Student: The target is ribosome maturation factor RimM from Eubacteriales: MINDRIIIGKVIGAHGVRGEVKVFPITDNVRRFTKLKKCYLVTDNGTVKQEMSVKSSRVDRENALVTFEGCDDRDKALLLKGLLVAVDRDDAVKLPKGEFFIVDLIGLSVIDEKLGELGKIDDVYETGAGHHILSVKRKGKKDLQIPFLKTICIETDIEQGIMKVILPDGLYEIYE

The starting minibinder is: DEEKFEIFKYYLKKEGFLKAYTFAKKNLSKEKFQEFLKYVPEVFEEDKKKNPQRKGQKAKFGDN

The two are predicted to dock like this:
């Protein structure tokens, strides 16, 4: 299932007294915010609290300083602290082939060429080397971990909600 | 076995799952390997608590 909105940052505080909101970038570098015209402020569970028009934005070291329409003092800016900044998918950065938003991987049905349906991805772990491990929830069985490698995850179809895999010999048996 | 678990965690966190898997398969009994696998979610759970804003993060293939 394709998610309609992509998280690009988090409001971590206010800057100054004129309503600038300090935003920590999540999915892109901080310069993405200099092009931002519209966004949504959402809670951690994805509920949209408010659609926002961006009056202006600038970069301050590792963060963006964003002025929203109607947010003209520090008290108003502080009320937004903790909310996530999201954009419509069409406004999100285009990912190179072989890269995926983790939110798009969650919920995919994992199908092994020989074993059939294994379960659904419910989490993605990141290693210190920037590699990822898919956690696959299975009904009544131990969670299965699958390394996110091209030789194993041979097809990832976000729109159909399916990931096809070929597990290395012996891997599945350890989880039985 | 405590030393082997630290090596397993090191590979799991720093090198990737296949490296940890290969180490464990070569150096542990099946029963110990299965025991180590129970802790994989816990190994990463602390990172999730420190970075609850993982929504919107990207993943890419390890062998692109």

Every structure and binding outcome here comes from prediction rather than measurement.

The first step is Y21S. What does it change?

Tutor: The binder's Tyr21, in helix 2, rests against the target's Leu171. The mutant ranks lower. Serine keeps no steady contact, probably because it is too short to cover that hydrophobic side chain.

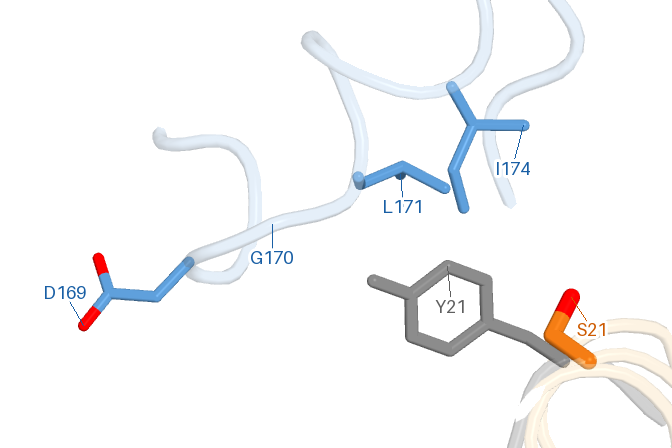
Y21S near target Asp169, Leu171 and Ile174, with the old side chain gray, the new one orange and target residues blue. These views use one predicted model apiece and draw its polar contacts as dashes; the text counts only contacts that most of the models share.

Student: What about F17H/K25R?

Tutor: Both lie in helix 2. Phe17 packs against the target's Ile133, Gln145, Pro147 and Leu171, while Lys25 grazes its Asp169 and Gly170. The pair underperforms badly in silico, with no reliable pose. Polar histidine may suit that largely hydrophobic patch poorly, but the two effects can't be separated.

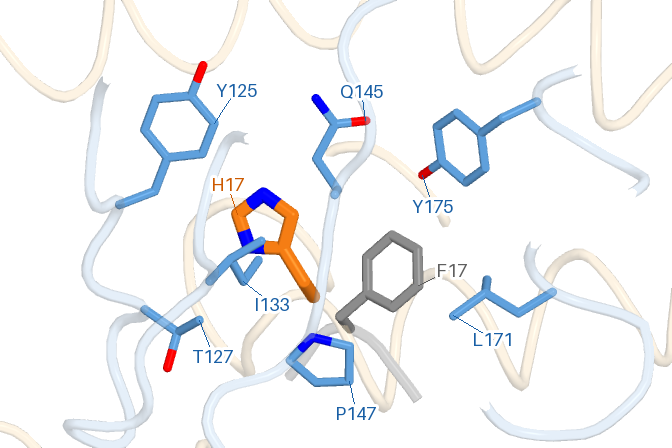
F17H, laid onto the parent's pose, near target Ile133, Pro147 and Leu171.

Student: And Y21W/K60I?

Tutor: Tyr21 touches target Leu171, and Lys60, in the binder's strand, lies against target Glu99. The ranking is essentially unchanged, so the parent sequence stays. Ile60 keeps its contact, and Trp21 spreads over the target's Gly170, Leu171, Ile174 and Tyr175, while binder Phe17 loses Leu171. The larger ring may simply trade one contact for another.

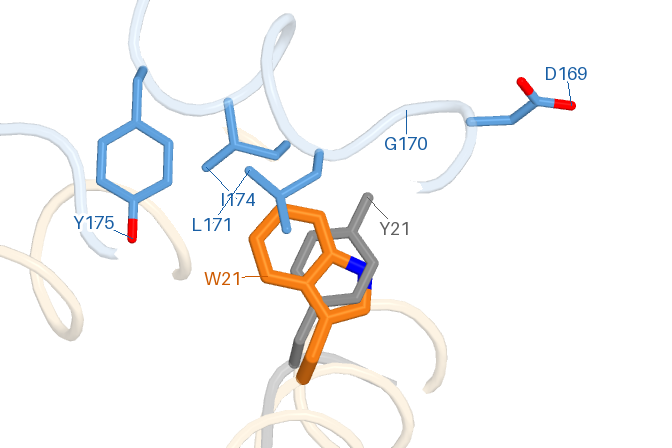
Y21W beside target Gly170, Leu171, Ile174 and Tyr175.

Student: What does F17E do?

Tutor: It replaces the ring lying on target Ile133, Gln145, Pro147 and Leu171. Predicted affinity decreases sharply, and no dependable pose emerges. This mutation stands alone, so position 17 clearly matters to the prediction. Burying a carboxylate against nonpolar side chains is probably costly.

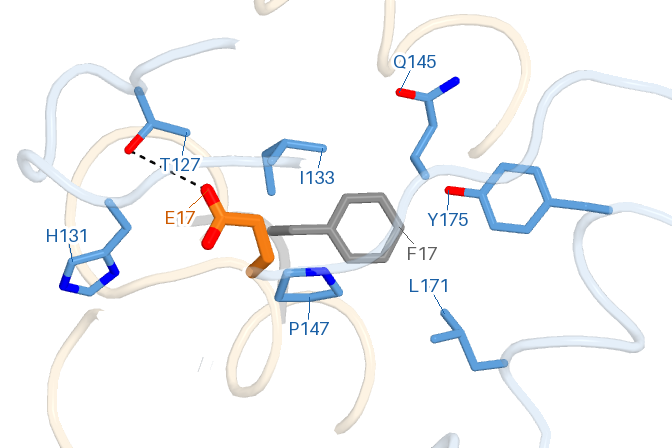
F17E near target Ile133, Gln145, Pro147 and Leu171.

Student: How about F17L/F44V?

Tutor: That changes the same ring along with Phe44 in helix 3, which packs against target Tyr125 and Ile133. The variant comes out far behind in the prediction, without a trustworthy pose. Both replacements are hydrophobic but smaller, suggesting that size or ring shape counts at one or both positions.

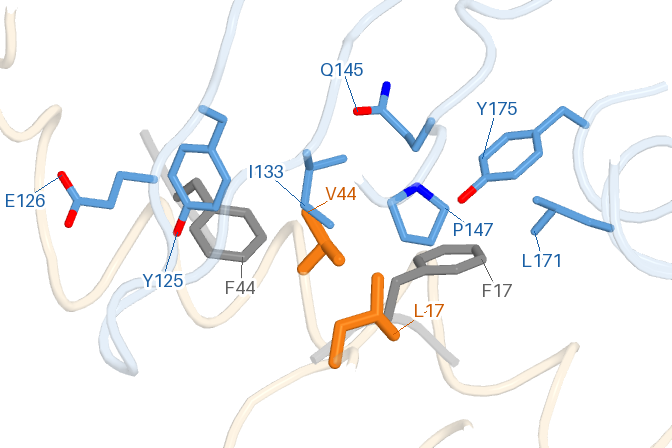
F17L/F44V near target Tyr125, Ile133, Pro147 and Leu171.

Student: What happens with Q57E?

Tutor: Gln57, in the loop before the binder's strand, forms a backbone hydrogen bond with target Ile102. The mutation is computed to be favorable and joins the parent sequence. Glu57 keeps that bond. Elsewhere, binder Phe17 gains a backbone hydrogen bond to target His131, and binder Lys58 loses one to target His132. The contacts at 57 don't explain the gain.

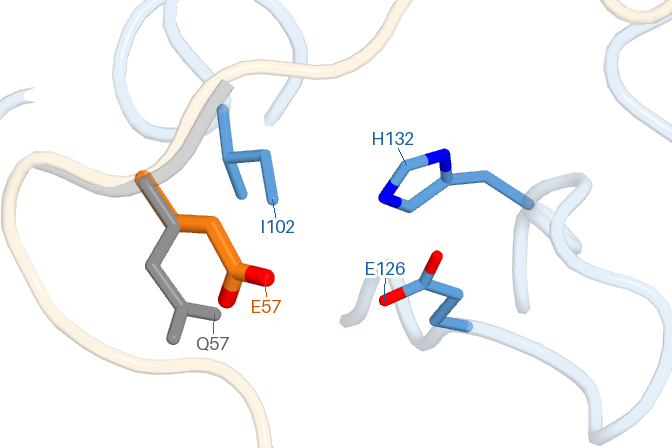
Q57E with target Ile102, Glu126 and His132.

Student: And K48D/K55R on this new parent?

Tutor: Lys48, in helix 3, now lies against target Asp123 and Tyr125, and Lys55, in the following loop, touches target Ile7. The pair ranks much lower, and its placement is uncertain. Asp48 could be repelled by the target's Asp123, though Arg55 may also contribute.

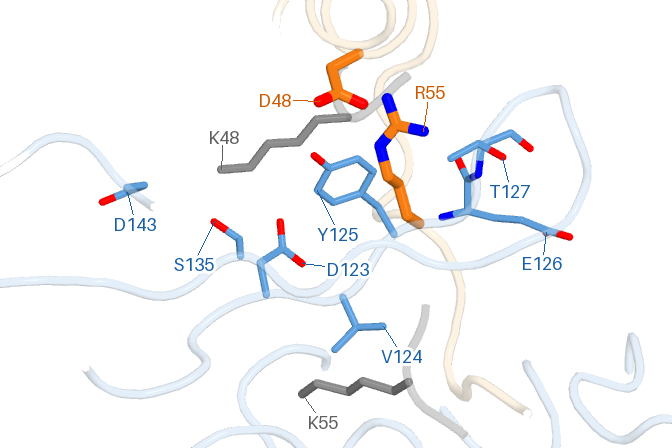
K48D/K55R, laid onto the parent's pose, near target Asp123, Tyr125 and Ser135.

Student: What about Y21L?

Tutor: In this parent, Tyr21 packs against target Pro168 and hydrogen-bonds to the backbone of target Asp169. Leucine is computed to be strongly unfavorable. The pose shifts, with Leu21 settling on the target's Pro147 and Leu171, and binder Phe17 losing its His131, Pro168 and Leu171 contacts. Taken with serine and tryptophan, this suggests that position 21 needs a large aromatic ring.

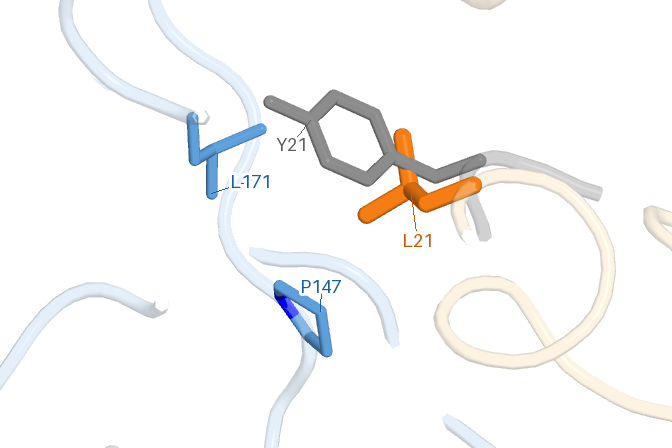
Y21L with target Pro147 and Leu171, the old binder laid onto the new pose.

Student: Does E15R make a difference?

Tutor: Glu15, in helix 1, only brushes target Ala129. The prediction hardly moves, and the mutation is not kept. Arginine makes the same glancing contact, so charge probably matters little at this edge.

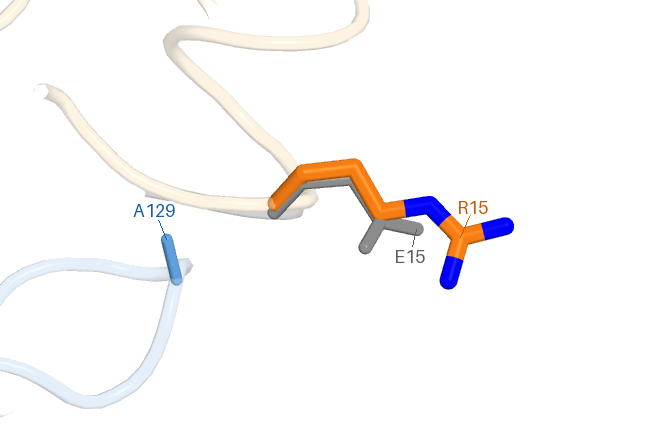
E15R beside target Ala129.

Student: How does L37N/A59G fare?

Tutor: Leu37, in helix 3, rests on target Gly170. Ala59, in the strand, makes a backbone hydrogen bond with target Phe100 and packs against the target's His132 and Phe148. Predicted affinity drops steeply, and no convincing pose remains. Asparagine adds polarity, while glycine removes a methyl group and may loosen the strand. Either could be responsible.

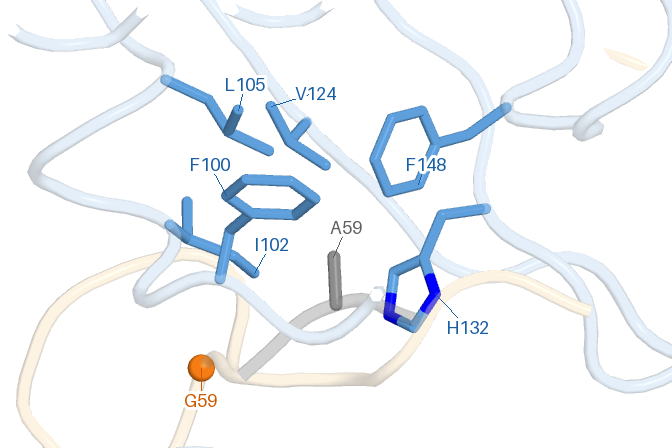
A59G, laid onto the parent's pose, near target Phe100, His132 and Phe148.

Student: And K48R?

Tutor: Lys48 lies against target Asp123 and Tyr125. Arginine outperforms it in silico and enters the parent sequence. Arg48 keeps both contacts and adds a salt bridge to Asp123 and a hydrogen bond to target Ser135. Its broad guanidinium group probably engages these neighbors more readily than lysine's single amine. Meanwhile, binder Lys58 swaps a salt bridge with target Asp28 for a hydrogen bond to the backbone of target Thr27.

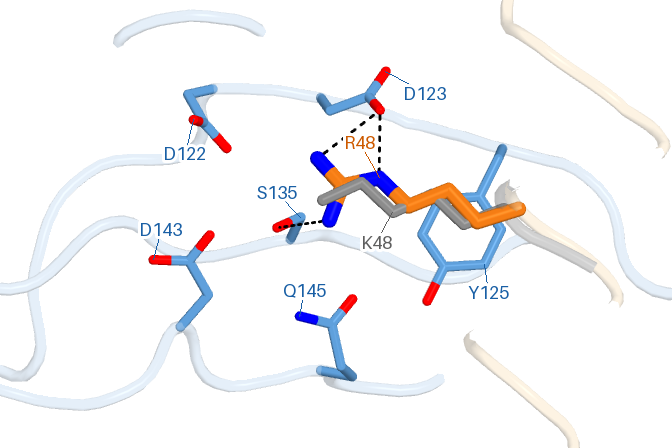
K48R with target Asp123, Tyr125 and Ser135.

Student: What does N51A do?

Tutor: Asn51, in the loop after helix 3, touches target Glu126 and hydrogen-bonds to its backbone. The variant ranks about level, leaving the parent sequence in place. Ala51 only skims target Tyr125, but binder Lys55 gains a salt bridge with target Asp123. The lost bond seems dispensable or compensated.

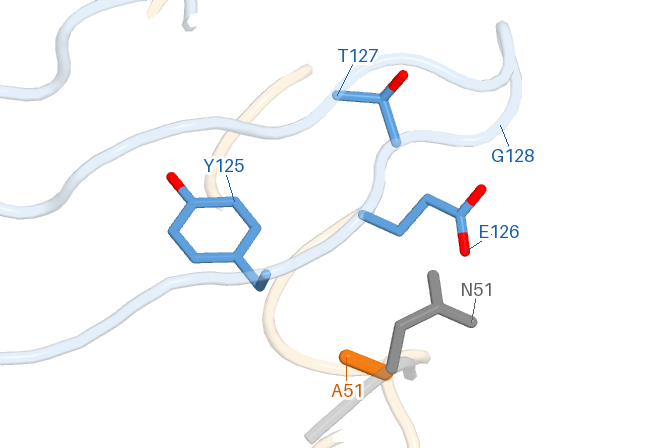
N51A near target Tyr125 and Glu126.

Student: What about N51A/F61L?

Tutor: Asn51 starts from the same Glu126 contacts. Phe61, just past the strand, has a backbone hydrogen bond with target Gly98 and packs against the target's Gly98, Phe100, Phe148, Leu149, Lys150 and Cys153. The pair comes out ahead in the prediction, and both mutations are carried forward.

Ala51 again makes little contact. Leu61 keeps the backbone bond but loses Phe100 and Cys153. Binder Gly62 gains a backbone hydrogen bond with target Lys150, and binder Asp63 forms a salt bridge with it. Since N51A alone is neutral, F61L likely drives the gain, at least alongside Ala51. The smaller side chain may let the tail settle closer.

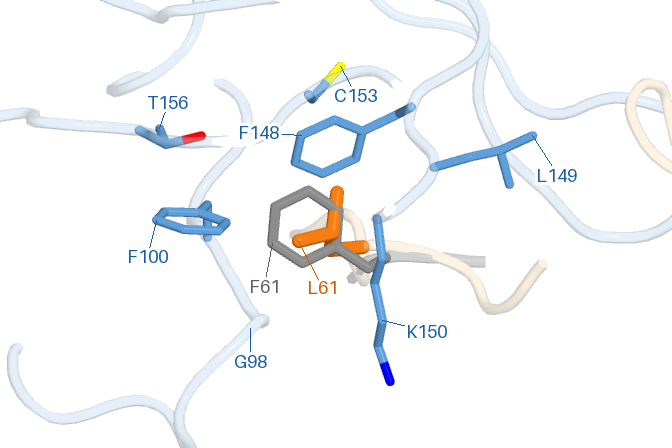
F61L among target Gly98, Phe100, Phe148, Leu149, Lys150 and Cys153.

Student: And G62D?

Tutor: Gly62, in that tail, forms backbone hydrogen bonds with target Phe148 and Lys150. Predicted affinity holds about steady, so glycine stays. Asp62 preserves those bonds, suggesting that the main chain does the work here.

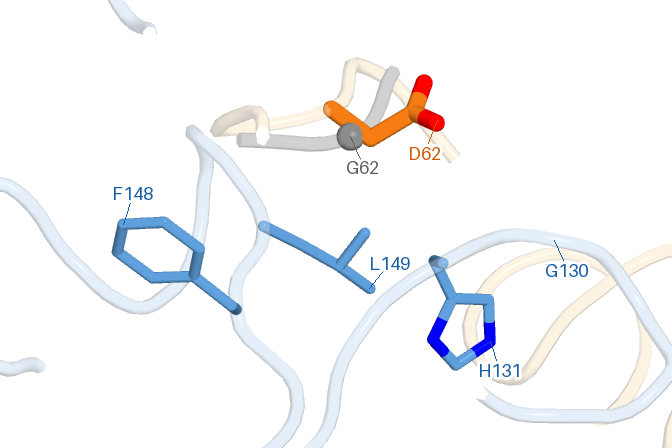
G62D near target His131, Phe148 and Leu149.

Student: What happens with P41M/K55R?

Tutor: Pro41, in helix 3, sits against target Ile174 and Tyr175, and Lys55 has its salt bridge with target Asp123. The pair underperforms by a wide margin in silico. Yet Met41 keeps its contacts and adds target Leu171, while Arg55 keeps the bridge and adds target Tyr125. Binder Val40 loses target Ile174, but the contacts don't really explain the drop. K55R also appears in an earlier step that ranks much lower, though never alone, so it is only a suspect.

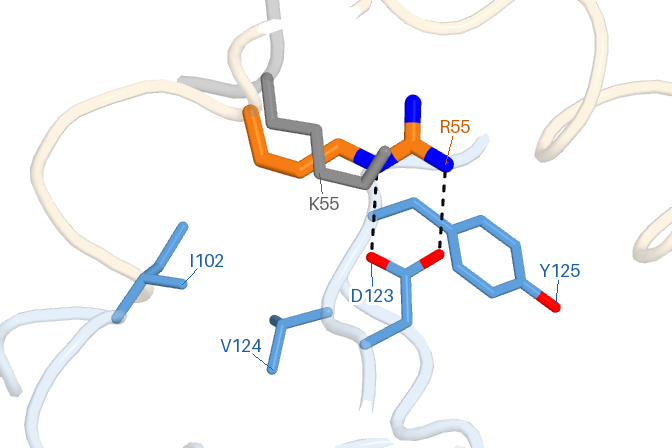
K55R with target Asp123 and Tyr125.

Student: How about K58R?

Tutor: Lys58, in the strand, packs against target Leu95 and forms a salt bridge with target Glu99. The mutation is computed to be roughly neutral and is not kept. Arg58 retains both, adding a salt bridge to target Asp28 and a backbone hydrogen bond to target His132. These extra contacts may bring little because lysine already supplies the positive charge.

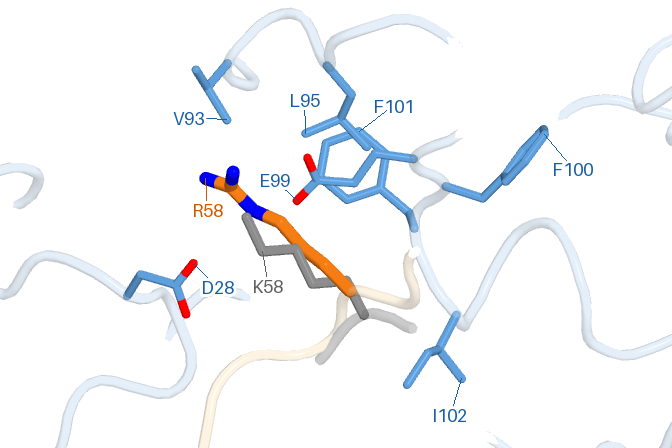
K58R near target Asp28, Leu95 and Glu99.

Student: And E57I?

Tutor: Glu57 rests on target Phe101 and has its backbone bond with target Ile102. The two designs rank about equally, so glutamate remains. Ile57 keeps the bond and packs instead against the target's Ile7, Ile26 and Thr27. Negative charge therefore seems unnecessary here, despite the earlier gain from Q57E.

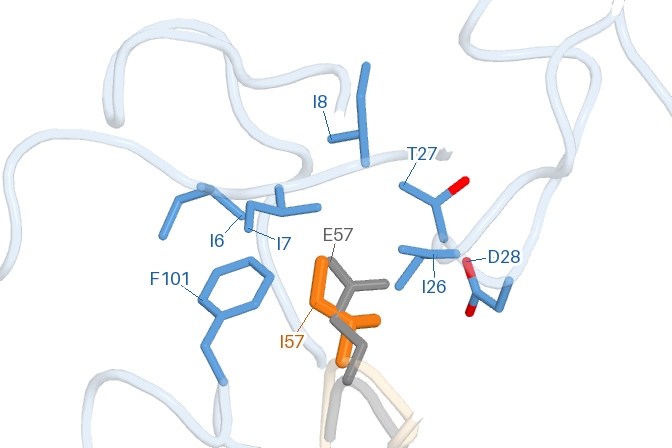
E57I near target Ile7, Ile26, Thr27 and Phe101.

Student: Which design ranks highest overall?

Tutor: The one carrying K48R/N51A/Q57E/F61L, which ranks far above the start and has a confidently predicted interface: DEEKFEIFKYYLKKEGFLKAYTFAKKNLSKEKFQEFLKYVPEVFEEDRKKAPQRKGEKAKLGDN

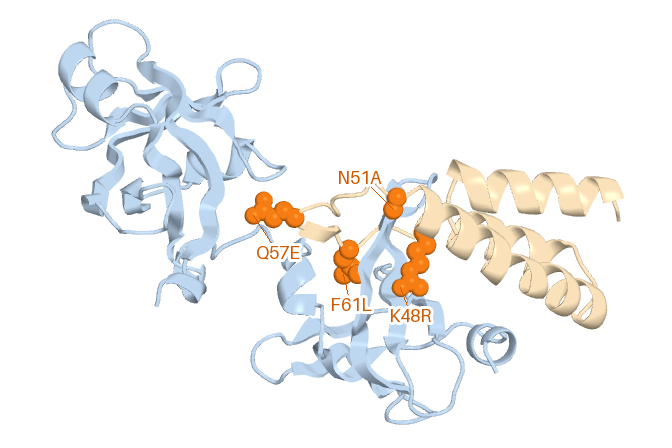
The final complex, with the target pale blue, the binder pale orange and side chains that differ from the start as orange spheres.

Student: So what does this target want from a binder?

Tutor: The predictions favor aromatic rings at binder positions 17 and 21, against the target's patch around Pro147, Pro168 and Leu171. Helix 3 extends the nonpolar surface, with Leu37, Val40 and Pro41 along the target's Gly170, Ile174 and Tyr175, and Phe44 on its Ile133 and Pro147. Those positions change only in paired mutations or not at all, so their individual needs are less certain. At binder position 48, arginine is favored opposite target Asp123.

Binder residues 57 to 62 attach through backbone hydrogen bonds to the target's Ile102, Phe100, Gly98, Phe148 and Lys150. The favored design has a positive side chain at 58, alanine at 59 and leucine at 61, while positions 15, 51, 57, 60 and 62 tolerate the changes tried.

The predictions argue against an acid at 17 and smaller, nonaromatic side chains at 21. From paired mutations only, they also suggest caution with histidine or leucine at 17, asparagine at 37, methionine at 41, valine at 44, aspartate at 48, arginine at 55 and glycine at 59. Extra contacts alone do not reliably raise predicted affinity.